The site on type III pantothenate kinase from Stutzerimonas urumqiensis posed a problem of mixed chemistry. Its helices exposed leucine, isoleucine and alanine beside acidic and basic side chains, so a binder had to cover nonpolar surface while accommodating nearby charges. All structures and outcomes here were computed, and no affinity was measured.

Target sequence: MILELDCGNSAIKWRMIDGASLVVHRGRAVDLESLIAQIADLSEAVSRCRLVSVRGLEQTRLIVDGIRALAISPEVVTPAATLRGVVNGYDDYSRLGLDRWLALVAAFNRCRAACLVIDIGTAVTVDYVDASGQHLGGYIAPGLPMLRQLIVQYAASVSLPQREREVLQSNFAPARSTSPAVESGCYLMLRAFLNERLSQADSELAASYQVFVTGGDATIMNGHPDVIIAEDLVLEGLALALP

Starting minibinder, 70 residues: MSEAMSRKEFAKILIAVIRVVEKIGDEELGREAFDELYRLKKNGASKETAVETFERLFGNSSFLEELRKL

Each variant was built on the best design so far, called the reference, and compared with it. Edits always refer to the binder.

## Variant 1

With I15L/R31K, the binder likely ranked below the reference in predicted binding. On helix 1, leucine touched the same target residues as isoleucine: E33, I36 and A37. On helix 2, lysine removed a like-charge approach to target R61 but only grazed target D65. The contacts did not clearly explain the loss.

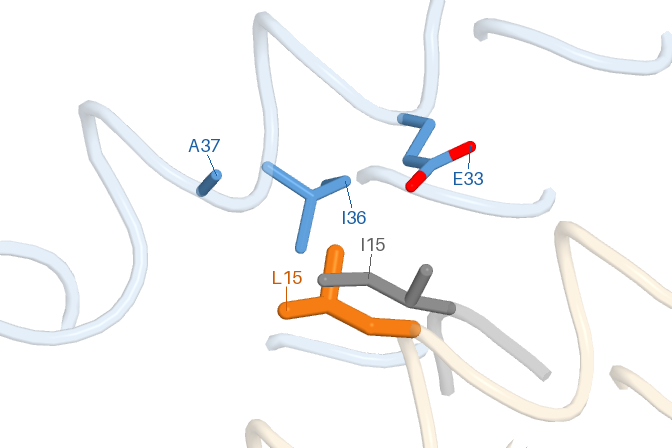
I15L beside target E33, I36 and A37, with the old side chain gray, the new one orange and target residues blue. Each close-up shows one of several predicted models, with close polar atoms joined by dashes; the text goes by what most predictions agree on, which may be fewer bonds.

## Variant 2

E22A/Y38W was flagged for a possible large loss of predicted affinity. Binder E22, on helix 1, had lain against target L62, and Y38, on helix 2, against target A71. One side chain shrank and the other grew, but the complex could not be modelled reliably, leaving the cause open.

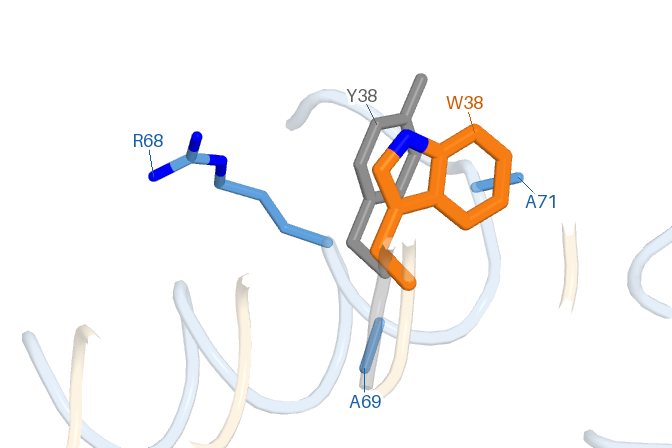
Y38W with target R68, A69 and A71.

## Variant 3

F34Y seemed to diminish predicted affinity sharply, and no dependable pose emerged. The phenylalanine on helix 2 had rested on target L62, D65 and G66. Tyrosine added only a hydroxyl, which suggested that this close-fitting spot lacked either room or a hydrogen-bond partner for it.

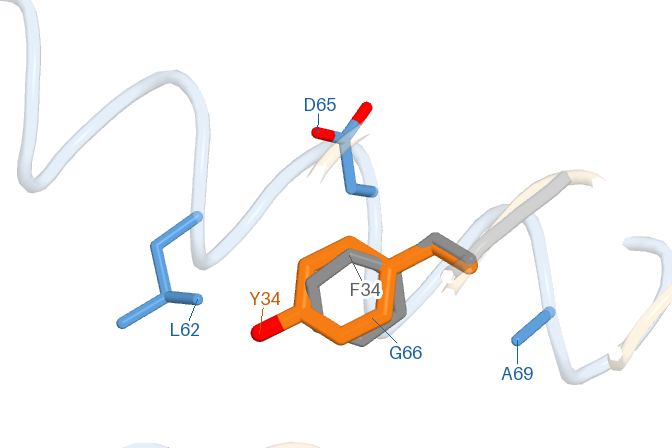
F34Y laid onto the reference pose, with target L62, D65, G66 and A69.

## Variant 4

R7Y/I18W was predicted to render the binder far less potent than the reference. On helix 1, R7 had hydrogen-bonded to the backbone of target D41 and touched E44, while I18 met target L32. The new pose was uncertain; either lost charge or added aromatic bulk could have been responsible.

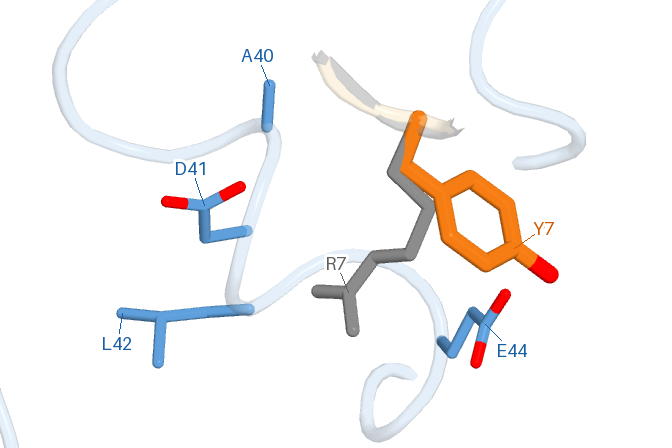
R7Y laid onto the reference pose, with target A40, D41, L42 and E44.

## Variant 5

Predicted affinity after R7K/L14Y was greatly reduced, with no trustworthy pose. Lysine retained the charge near target D41 and E44. Tyrosine brought a large, polar-tipped ring to where binder L14 had nestled among target I36, A69 and L70. That looked the harsher change, though it was not tested alone.

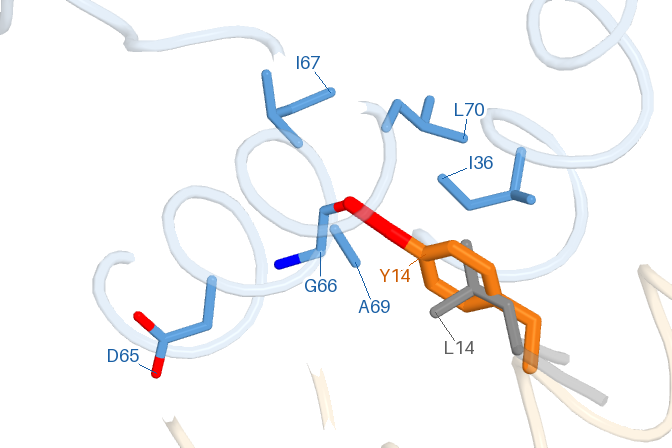
L14Y with target I36, D65, G66, I67, A69 and L70.

## Variant 6

According to the structural model, V21G/Y38D greatly decreased binding, leaving the placement unresolved. Binder V21 had only brushed target L62, but glycine could have destabilized helix 1. Aspartate replaced the ring that had covered target A71 with a short, charged group.

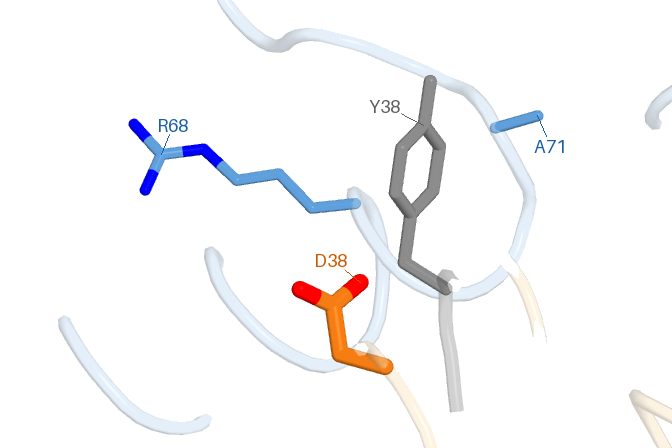
Y38D with target R68 and A71.

## Variant 7

L14F/Y38H likely placed the binder below the reference in predicted binding. Phenylalanine kept the leucine's contacts with target I36, A69 and L70 and added G66, while histidine reached target A69 as well as A71. Binder K41 also gained a hydrogen bond to target S43. Touching more residues evidently did not ensure a better fit.

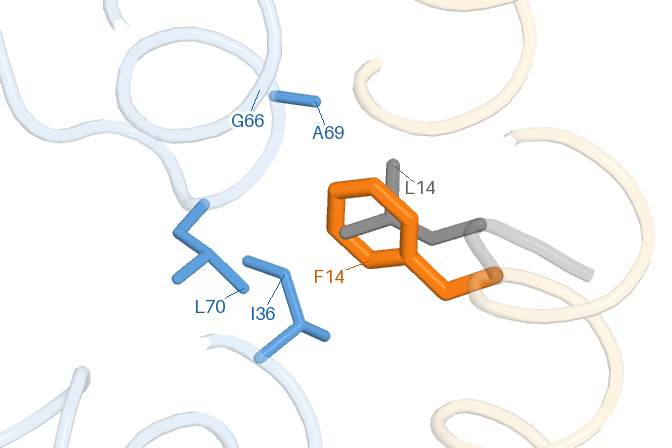
L14F with target I36, G66, A69 and L70.

## Variant 8

A11K was flagged for a possible gain in predicted affinity. Alanine, on helix 1, had scarcely reached target A40. Lysine lay along target A37 and A40, hydrogen-bonded to the A37 backbone and formed a salt bridge with D41. Its hydrocarbon stem and charged tip appeared to suit this boundary between nonpolar and acidic surface. The variant became the reference.

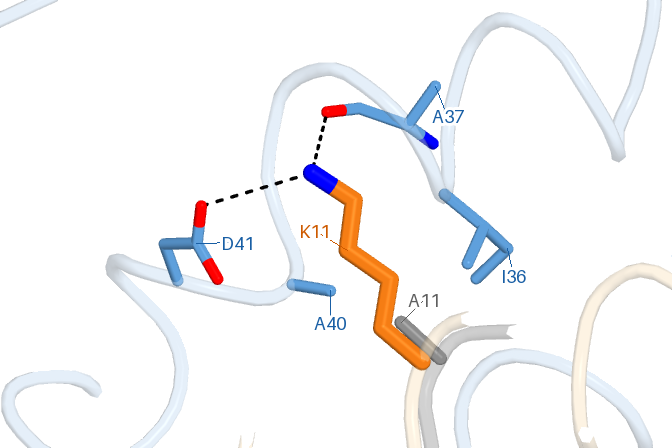
A11K with target I36, A37, A40 and D41.

## Variant 9

K11R/L14H seemed to diminish modelled affinity severely, and no reliable pose was found. Arginine preserved the charge that had paired with target D41, though with a bulkier tip. Histidine put a polar ring where leucine had met target I36, A69 and L70, plausibly the costlier edit.

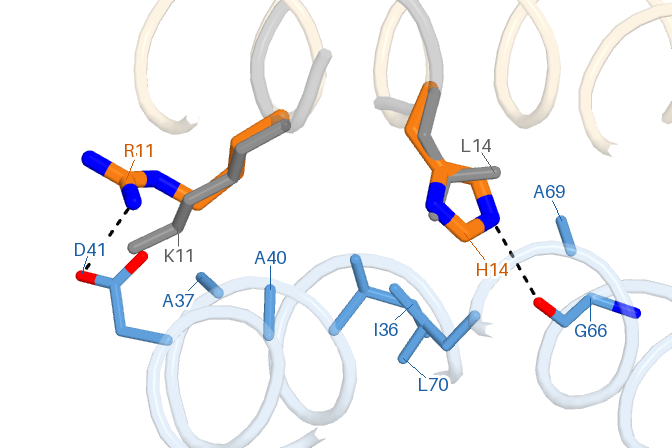
K11R/L14H with target I36, A37, A40, D41, G66, A69 and L70.

## Variant 10

R7H/E27P was expected to make the binder more potent than the reference. Histidine exchanged a salt bridge with target E44 for a hydrogen bond to D41. Proline, near the start of helix 2, gave up a salt bridge with target R61 but stayed against E58 without the glutamate's like charge. Relief of that repulsion may have helped. Both edits were carried forward.

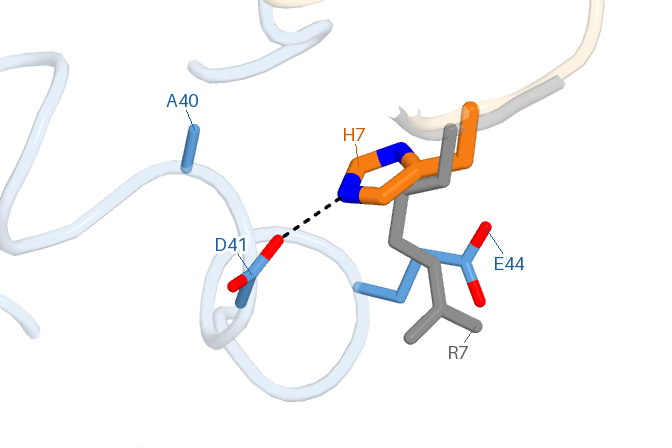
R7H with target A40, D41 and E44.

## Variant 11

Modelled affinity after F10L/I15M was much reduced. On helix 1, F10 had packed against target L70, whereas leucine only skimmed A69 and L70. Methionine kept target E33 and added A37. Binder H7 traded its hydrogen bond to target D41 for one to S43, suggesting that the interface had shifted.

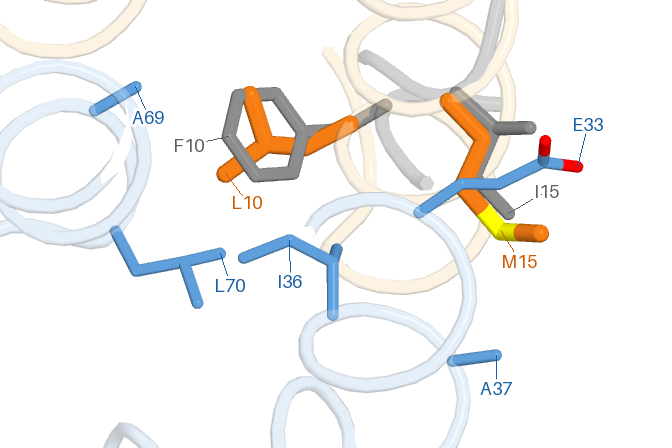
F10L/I15M with target E33, I36, A37, A69 and L70.

## Variant 12

In the structural model, F10I/I18A decreased binding. Isoleucine at position 10 lost target L70 and found no lasting replacement. Alanine kept only L32 of the target residues that I18 had covered, L32, E33 and I36. Both smaller side chains probably left surface underfilled, and the bond from binder H7 to target D41 disappeared.

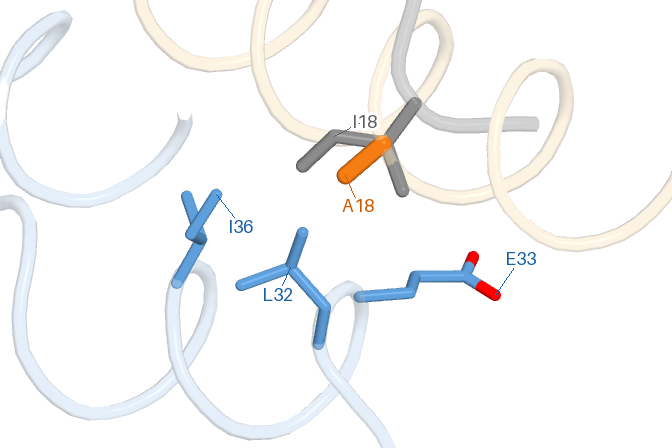
I18A with target L32, E33 and I36.

## Variant 13

With H7R/V51I, the binder likely fell below the reference in predicted binding. Arginine bonded to the target D41 backbone and regained the E44 salt bridge, but binder F10 lost target L70. Position 51, on helix 3, made no stable target contact either way. This hinted that histidine suited position 7 better, although an indirect effect of V51I remained possible.

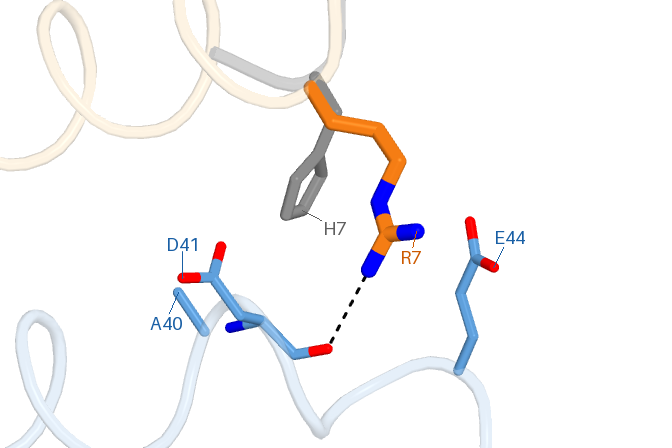
H7R with target A40, D41 and E44.

## Variant 14

F10I/K11A raised a flag for a possible large drop in predicted affinity. Isoleucine left target L70 and barely reached A69, while alanine gave up the salt bridge with target D41. Binder H7 lost its hydrogen bond to D41 too. The result was consistent with the benefit of lysine seen in variant 8.

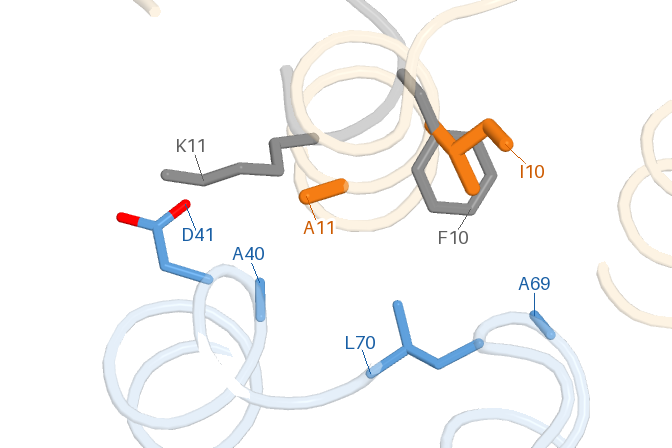
F10I/K11A with target A40, D41, A69 and L70.

## Variant 15

E22T/G30A seemed to enhance predicted affinity. Threonine gave up the glutamate's contact with target L62, and alanine, on helix 2, just reached that residue where glycine had not. These contacts explained little, though replacing glycine may have steadied the helix. Both edits entered the reference.

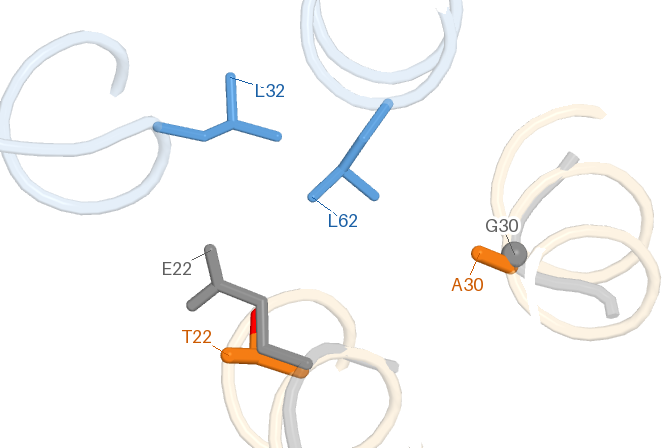
E22T/G30A with target L32 and L62.

## Variant 16

H7Y/I18N was predicted to leave the binder far less potent, with no credible pose. Binder H7 had hydrogen-bonded to target D41 and the A40 backbone, a geometry tyrosine was unlikely to reproduce. Asparagine put a polar amide where I18 had covered target L32, E33 and I36. Either could have hurt.

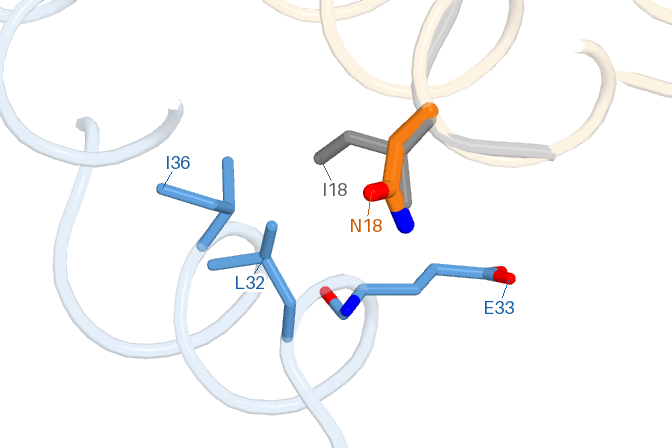
I18N laid onto the reference pose, with target L32, E33 and I36.

## Variant 17

Predicted affinity after I15L/E28D was improved, and both edits were kept. Leucine added target I36 to the existing E33 and A37 contacts. On helix 2, aspartate formed a salt bridge with target R61, where glutamate had made no lasting contact. Binder R31 also paired with target D65, and F34 reached target L32 and A69. Since I15L had accompanied a loss in variant 1, its value probably depended on context, or the partner edits drove both outcomes.

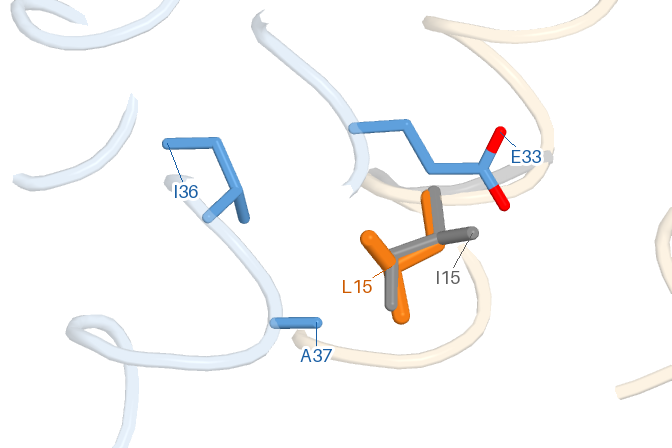
I15L with target E33, I36 and A37.

## Final design

Variant 17 was the best overall, carrying R7H/A11K/I15L/E22T/E27P/E28D/G30A. Its predicted binding ranked far above that of the starting design, and its interface was modelled with confidence.

Final sequence: MSEAMSHKEFKKILLAVIRVVTKIGDPDLAREAFDELYRLKKNGASKETAVETFERLFGNSSFLEELRKL

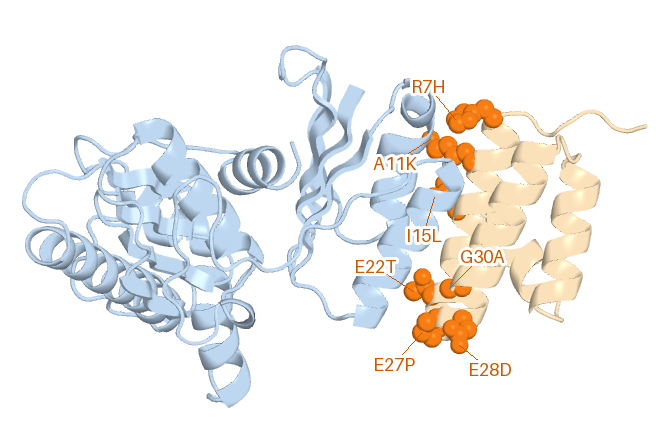
The final complex, with the target pale blue, the binder pale orange and side chains that differ from the start as orange spheres.

## What the target wanted

The predictions favored a closely fitted nonpolar center. Binder F10 met target L70, L14 sat among I36, A69 and L70, and L15 and I18 covered the helix bearing target E33 and I36. Binder F34 spanned target L32, L62, G66 and A69, with Y38 over A69 and A71.

Around that center, they favored matched polar groups: histidine at binder position 7 and lysine at 11 for target D41, arginine at 19 for E33, aspartate at 28 for R61, and arginine at 31 for D65, despite like charges nearby. An uncharged proline at 27 lay beside target E58, and the favored T22/A30 pair made little direct contact.

The predictions disfavored a hydroxyl on F34 and alanine in place of K11. Variants with smaller side chains at 10, rings at 14, tiny, bulky or polar residues at 18, or replacements for Y38 also fared worse, although those edits always came in pairs and their individual costs remained uncertain.